The target was the HPt domain-containing protein from *Desulfovibrio subterraneus*, possibly one domain of a longer chain. The binder was a nanobody of 120 residues. Structures and binding effects alike were computed with a model; nothing here was measured. Residues are numbered sequentially along each chain shown, not by an antibody scheme.

Target sequence: MNRPPVLNIHPVLLRLGDDKELFALLLDAFRMDAPKKLRRISGHMADNNYNNARIEAHALKGAAATVGAERIVLLAGELEDLMQQLAALSPSDMTDAITGSLATSAMLQQLASELEDLYEAIDKLHLIPSDPEPD

Starting nanobody sequence: QVQLQESGGGLVQAGGSLRLSCAASGRTSSVKVMAWFRQTPGKEREFVAAIELSEGLTLYADSVKGRLTISRGNAKNTVSLQMNVLKPDDTAVYYCAAYAYPRGRPLKYWGQGTQVTVSS

The starting nanobody sat on a helical surface of the target. Its CDR2 lay along the stretch from Ile98 to Gln110, where Leu57 packed on Leu102, Ser105 and Ala106, and Glu55 hydrogen-bonded to Gln109 and Gln110. In CDR1, Val33 packed on Thr99 and Ala103. CDR3 reached the other helical stretch: Tyr101 packed on Leu82 and Gln85, and Arg103 formed a salt bridge with Asp81. Two further CDR3 residues, Tyr99 and Lys108, met target Asp96.

### Mutant 1: Pro106 and Lys108

Leucine in place of Pro106 was combined with arginine in place of Lys108. Pro106 had packed on target Gln85 and Leu89, while Lys108 had made a salt bridge with Asp96. Predicted binding was reduced, and the starting design remained the parent sequence. Arg108 kept the salt bridge, as expected from its equal charge. Leu106 packed on Asp96 instead and gained a backbone hydrogen bond to Gln85. These contacts do not clearly explain the loss.

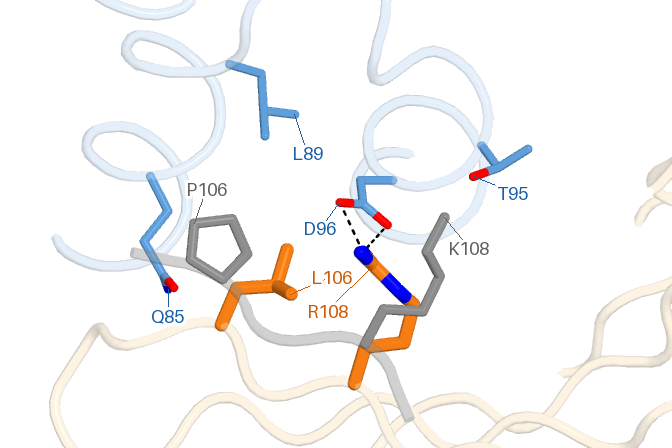
Leucine in place of Pro106 and arginine in place of Lys108, with the old side chains gray, the new ones orange and target residues Gln85, Leu89, Thr95 and Asp96 blue. The close-ups each come from a single predicted structure, whose polar contacts are dashed; the text goes by what most predictions agree on, which may be fewer bonds.

### Mutant 2: Leu57 and Tyr101

Arginine replaced Leu57, which had packed on target Leu102, Ser105 and Ala106, and leucine replaced Tyr101. The tyrosine had packed on Leu82 and Gln85, and its side chain had hydrogen-bonded to the backbone of Gly100. The pair greatly reduced predicted binding, so neither mutation was kept. The model gave no reliable placement for either new residue. A charge among nonpolar contacts and the loss of the tyrosine hydroxyl may both have hurt, but their shares cannot be separated.

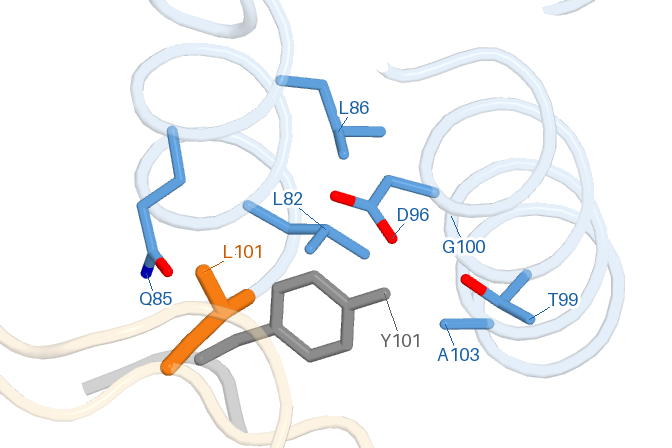
Leucine in place of Tyr101, laid onto the parent's pose near target residues Leu82, Gln85, Asp96, Gly100 and Ala103.

### Mutant 3: Glu55

Methionine was placed at Glu55, a CDR2 residue that had packed on target Ala106 and Gln110 and hydrogen-bonded to Gln109 and Gln110. Predicted binding was essentially unchanged, and the parent sequence stayed as it was. Met55 kept the packing but not the hydrogen bonds. Its nonpolar side chain probably compensated for the polar contacts that were lost.

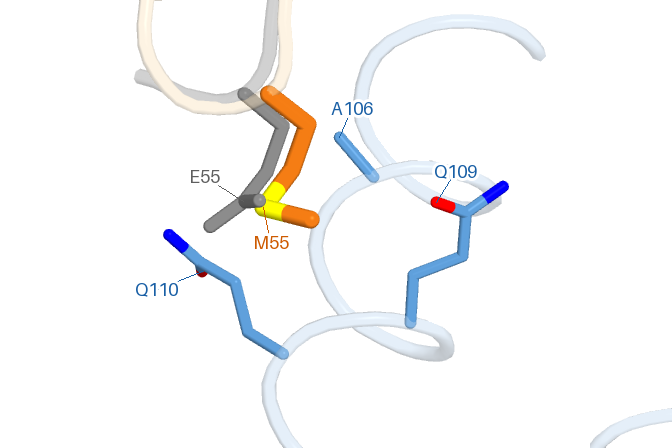
Methionine in place of Glu55, beside target residues Ala106, Gln109 and Gln110.

### Mutant 4: Pro102

Serine was substituted for Pro102, whose backbone had hydrogen-bonded to target Gln85. This single mutation greatly reduced predicted binding and was not carried forward. No dependable position emerged for Ser102, so its contacts cannot be read. Proline is more rigid than serine, and that stiffness may have helped hold CDR3 in shape.

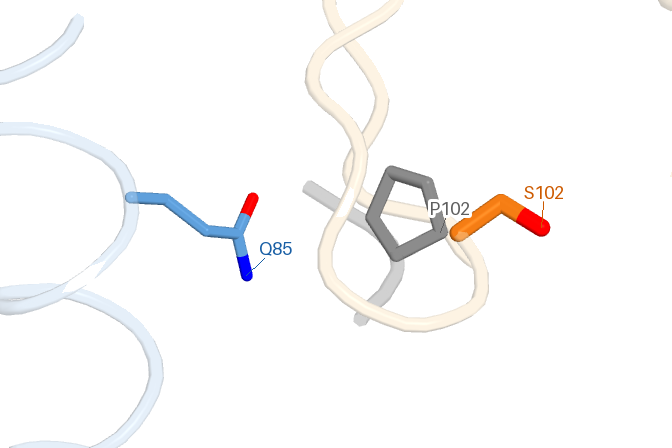
Serine in place of Pro102, laid onto the parent's pose near target residue Gln85.

### Mutant 5: Tyr99 and Pro102

Asparagine in place of Tyr99 was joined by isoleucine in place of Pro102. Tyr99 had packed on target Asp96 and Thr99; Pro102 had offered its backbone hydrogen bond to Gln85. A large reduction in predicted binding followed, leaving the parent sequence unaltered. Neither new side chain was placed with confidence. Isoleucine lacks proline's ring, and asparagine is smaller than tyrosine and not aromatic, so either change could have contributed.

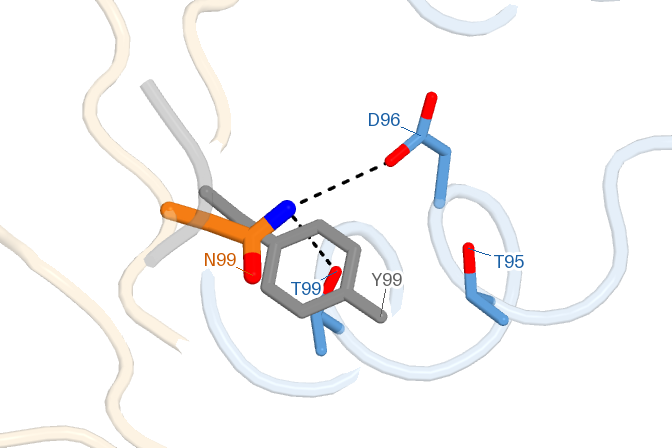
Asparagine in place of Tyr99, near target residues Thr95, Asp96 and Thr99.

### Mutant 6: Pro106

Tyrosine was introduced at Pro106, which still packed on target Gln85 and Leu89. Predicted binding was improved, and this mutant became the new parent sequence. Tyr106 packed on Asp96 and hydrogen-bonded to it, while the neighboring Gly104 gained a backbone hydrogen bond to Asp81. Tyrosine's combination of a large ring and a polar hydroxyl probably suited the spot beside the acidic Asp96.

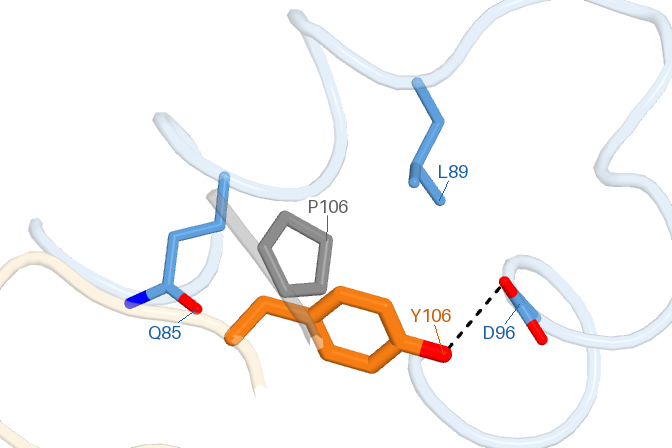
Tyrosine in place of Pro106, near target residues Gln85, Leu89 and Asp96.

### Mutant 7: Pro102 and Arg103

Arginine replaced Pro102 and lysine replaced Arg103. In the parent sequence, Pro102 made only slight contact with target Asp81 and Gln85, and Arg103 only slight contact with Asp81. Predicted binding was nevertheless greatly reduced, and both mutations were dropped. The model could not settle on a pose for either residue. Because lysine preserves the positive charge at 103, the loss of proline's rigidity is the likelier cause, though the pair was not tested separately.

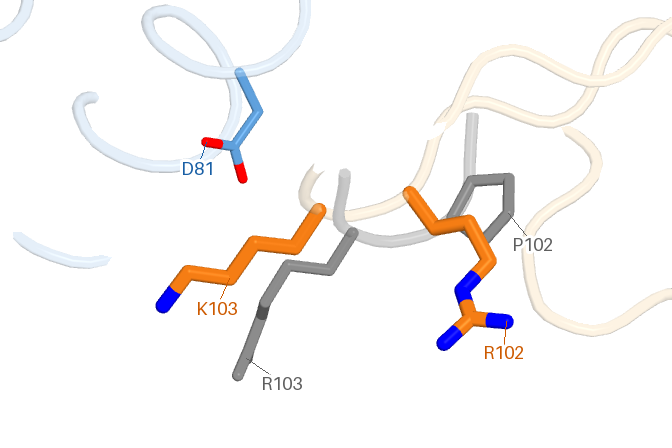
Arginine in place of Pro102 and lysine in place of Arg103, near target residue Asp81.

### Mutant 8: Glu52, Ser54, Tyr99 and Lys108

Four mutations came together: leucine in place of Glu52, threonine in place of Ser54, asparagine in place of Tyr99 and tyrosine in place of Lys108. Glu52 had packed on target Leu102 and Ala106, Ser54 had hydrogen-bonded to Gln110, Tyr99 had packed on Asp96 and Thr99, and Lys108 had held its salt bridge with Asp96. Predicted binding fell greatly, and the parent sequence was retained. None of the four new residues had a trustworthy pose. Loss of the aromatic ring at 99 may have mattered, but the set does not isolate it.

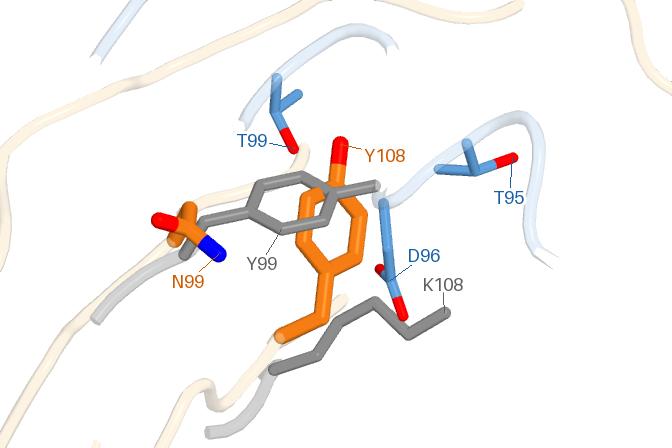
Tyrosine in place of Lys108 and asparagine in place of Tyr99, near target residues Thr95, Asp96 and Thr99.

### Mutant 9: Gly56, Gly104, Arg105 and Tyr106

Glutamate replaced Gly56, arginine replaced Gly104, glycine replaced Arg105 and leucine replaced Tyr106. Gly56 had no steady target contact. Gly104 and Arg105 had made backbone hydrogen bonds to target Asp81 and Gln85, respectively, and Tyr106 had both packed on Asp96 and hydrogen-bonded to it. The combination reduced predicted binding and was set aside. Leu106 still packed on Asp96, but without a hydrogen bond, and residues 104 and 105 kept only faint contact with Gln85. Losing the backbone bond from residue 104 to Asp81 may have been part of the cost.

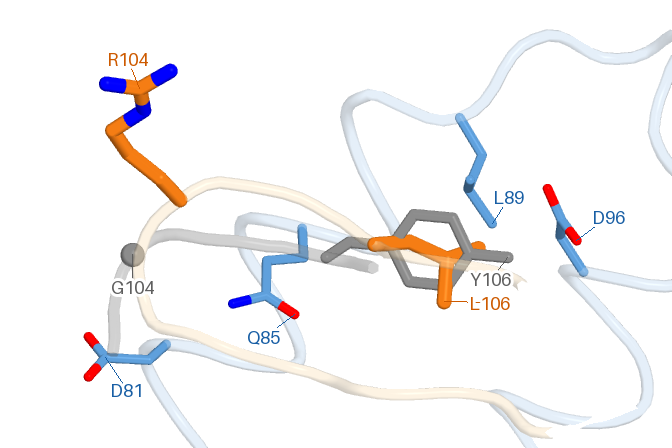
Leucine in place of Tyr106 and arginine in place of Gly104, near target residues Asp81, Gln85, Leu89 and Asp96.

### Mutant 10: Glu55 and Gly104

Phenylalanine in place of Glu55 was paired with arginine in place of Gly104. Glu55 had packed on target Ala106, and the Gly104 backbone had hydrogen-bonded to Asp81. Predicted binding was greatly reduced; the parent sequence did not change. Neither replacement was confidently positioned. Both side chains are much bulkier than glycine or compact polar groups, so crowding is possible at either site.

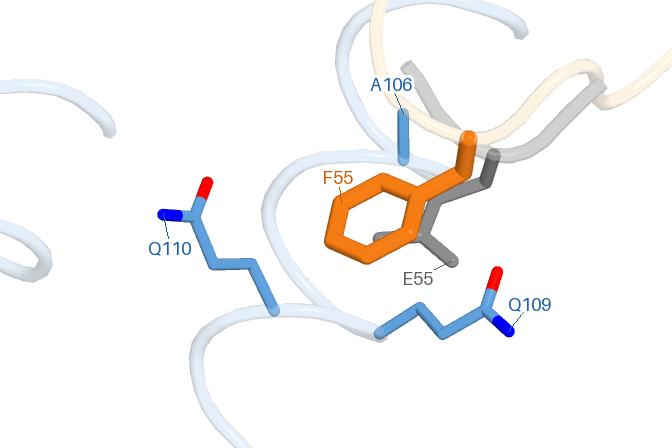
Phenylalanine in place of Glu55, near target residues Ala106, Gln109 and Gln110.

### Mutant 11: Gly104 and Arg105

Arginine again replaced Gly104, now with asparagine in place of Arg105. The two parent residues had supplied the backbone hydrogen bonds to target Asp81 and Gln85. This pair reduced predicted binding and was not adopted. Arg104 merely grazed Gln84 and Gln85, and Asn105 grazed Gln85. New hydrogen bonds from Glu55 to Gln109 and from Tyr99 to Asp96 did not make up the difference. Glycine's small size probably allowed the close backbone approach to Asp81.

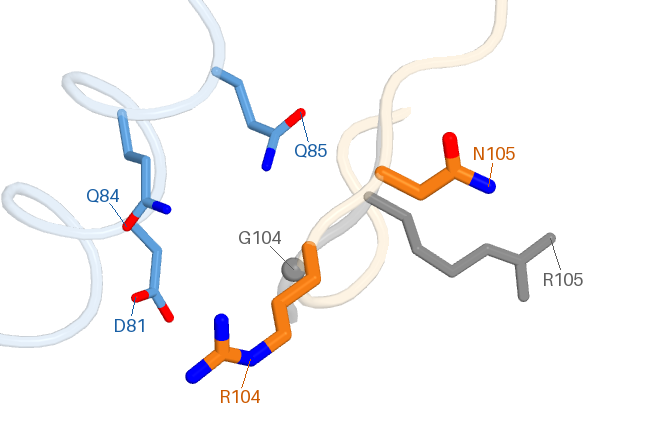
Arginine in place of Gly104 and asparagine in place of Arg105, near target residues Asp81, Gln84 and Gln85.

### Mutant 12: Tyr99 and Tyr106

Phenylalanine was placed at Tyr99 and isoleucine at Tyr106. Tyr99 had packed on target Asp96 and Thr99, and Tyr106 had packed on and hydrogen-bonded to Asp96. Together they improved predicted binding, and both entered the parent sequence. Phe99 packed on Thr95 and Thr99, while Ile106 reached Leu82 and Gln85 as well as Asp96. Added nonpolar packing may have outweighed the lost hydrogen bond, although the two mutations cannot be credited individually.

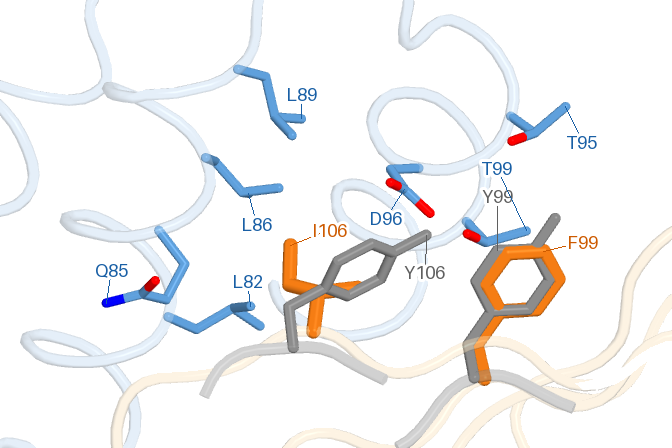
Isoleucine in place of Tyr106 and phenylalanine in place of Tyr99, near target residues Leu82, Gln85, Thr95, Asp96 and Thr99.

### Mutant 13: Glu55

Methionine was tried at Glu55 in the new parent sequence, where the glutamate packed on target Ala106 and Gln110 and hydrogen-bonded to Gln110. Once more, predicted binding was about the same, and glutamate was retained. Met55 packed only on Ala106. As before, its nonpolar character probably balanced the loss of polar contact.

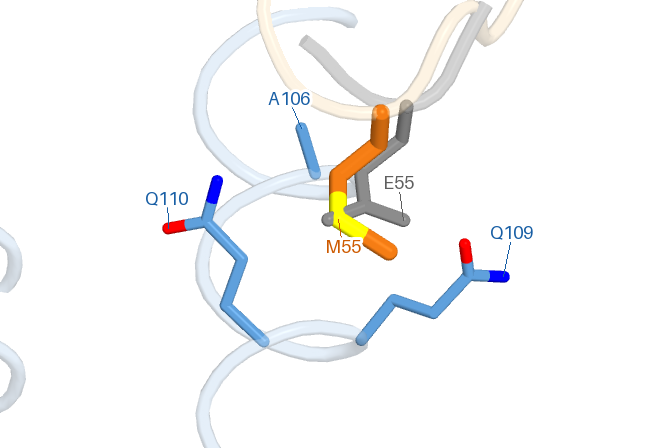
Methionine in place of Glu55 in the new parent, near target residues Ala106, Gln109 and Gln110.

### Mutant 14: Phe99, Tyr101, Arg103 and Ile106

Tyrosine replaced Phe99, phenylalanine replaced Tyr101, glycine replaced Arg103 and leucine replaced Ile106. Phe99 had packed on target Thr95 and Thr99; Tyr101 had packed on Leu82, Gly100 and Ala103, with a side-chain hydrogen bond to the backbone of Thr99. Arg103 had lightly touched Asp81, and Ile106 had packed on Leu82, Gln85 and Asp96. Predicted binding dropped greatly, so all four were rejected. The new residues had no reliable poses. Phenylalanine at 101 lacks the hydroxyl needed for the old hydrogen bond, a plausible but unisolated cause.

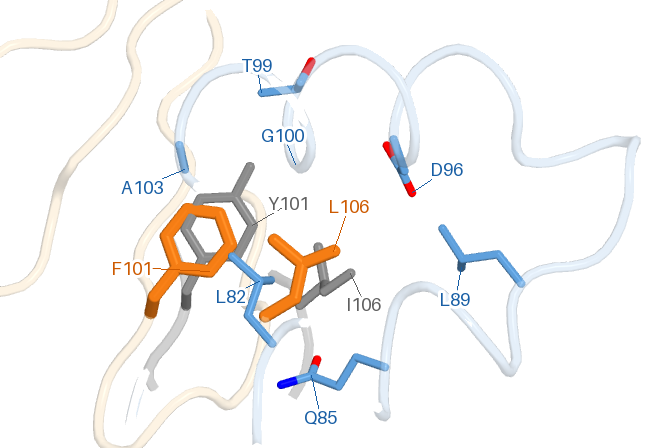
Phenylalanine in place of Tyr101 and leucine in place of Ile106, near target residues Leu82, Gln85, Asp96, Thr99 and Ala103.

### Mutant 15: Val33

Proline was substituted for Val33, a CDR1 residue packed on target Thr99 and Ala103. This lone mutation greatly reduced predicted binding, and valine stayed. Pro33 kept its contact with Thr99 but lost Ala103. Arg103 regained a salt bridge with Asp81, while Gly104 lost its backbone bond there. Proline's rigid ring probably disturbed the local backbone.

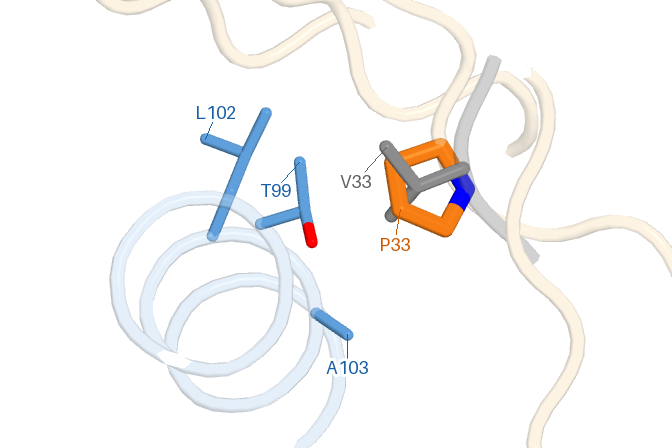
Proline in place of Val33, near target residues Thr99, Leu102 and Ala103.

### Mutant 16: Lys32, Ser54, Glu55 and Lys108

Arginine replaced Lys32, asparagine replaced Ser54, methionine replaced Glu55 and asparagine replaced Lys108. Lys32 had no steady target contact; Ser54 hydrogen-bonded to Gln110; Glu55 packed on Ala106 and Gln110 and hydrogen-bonded to Gln110. Lys108 packed on Asp96, made a salt bridge with it and hydrogen-bonded to Thr95. Predicted binding was improved, and all four mutations joined the parent sequence. Arg32 packed on Met107 and hydrogen-bonded to Gln110, Met55 packed on Ala106, Gln109 and Gln110, and Asn108 hydrogen-bonded to Asp96. Asn54 only brushed Gln110. Arginine's long, polar side chain may have helped, but the gain belongs to the set.

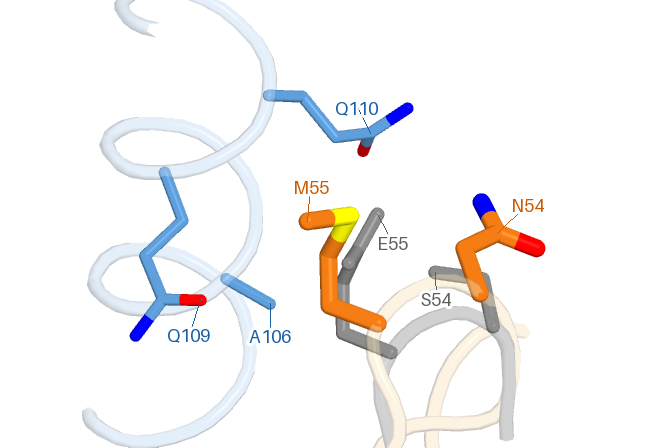
Methionine in place of Glu55 and asparagine in place of Ser54, near target residues Ala106, Gln109 and Gln110.

### Mutant 17: Ala35 and Phe99

Valine in place of Ala35 was combined with leucine in place of Phe99. Ala35 had made slight contact with target Thr99, and Phe99 had packed on Thr95 and Thr99. Predicted binding was greatly reduced, and the parent sequence stood. Both new residues touched the same target residues as before, so their direct contacts do not explain the size of the loss. Leucine's lack of an aromatic ring may have contributed, as may valine's extra bulk.

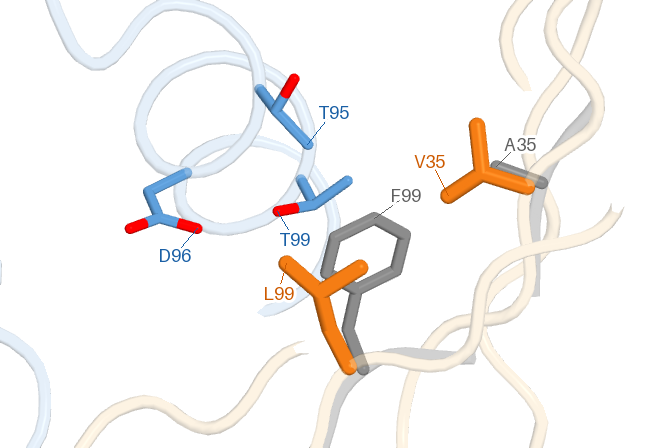
Leucine in place of Phe99 and valine in place of Ala35, near target residues Thr95, Asp96 and Thr99.

### The final design and what the target favored

The best design was therefore mutant 16. It carried six changes from the start: Arg32, Asn54, Met55, Phe99, Ile106 and Asn108. Its predicted binding was far better than that of the starting nanobody, and its modelled interface was confident.

Final nanobody sequence: QVQLQESGGGLVQAGGSLRLSCAASGRTSSVRVMAWFRQTPGKEREFVAAIELNMGLTLYADSVKGRLTISRGNAKNTVSLQMNVLKPDDTAVYYCAAFAYPRGRILNYWGQGTQVTVSS

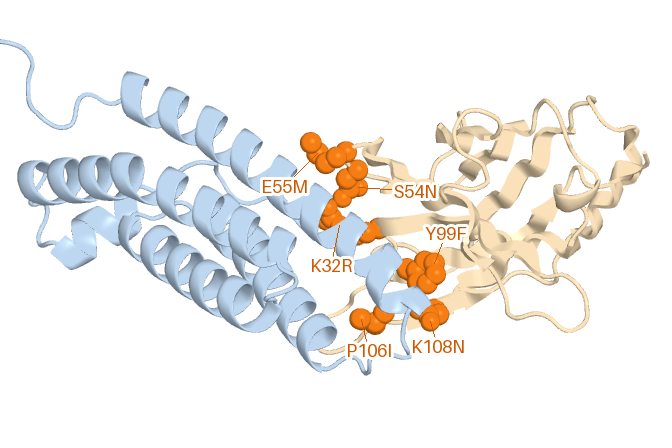
The whole final complex, with the target pale blue, the nanobody pale orange and the side chains that differ from the start shown as orange spheres.

The predictions favored a mostly nonpolar binder surface over the target's two helical stretches, with polar contacts at the edges. In CDR1, Val33 suited Thr99 and Ala103, and proline there was strongly disfavored. Arginine at 32 accompanied an improvement through contacts with Met107 and Gln110. In CDR2, Leu57 packed along Ser105, Ala106 and Gln109; arginine there fared badly, though only alongside another mutation. Position 55 accepted glutamate or methionine equally well when tested alone, whereas phenylalanine appeared only in a poor pair.

CDR3 was the most sensitive region. Pro102 was best left alone: serine by itself was costly, and isoleucine and arginine appeared only in failing combinations. An aromatic residue at 99 was favored, with asparagine and leucine both found in much weaker mutants. Tyr101 should keep its hydroxyl and ring, a lesson drawn only from combined mutations. Gly104 should stay small so its backbone can meet Asp81; arginine there accompanied a loss each time. At 106, tyrosine improved on proline, and isoleucine did well together with Phe99, but leucine never appeared in a successful set. Near Asp96, position 108 did not strictly require a positive charge, since asparagine was part of the best design.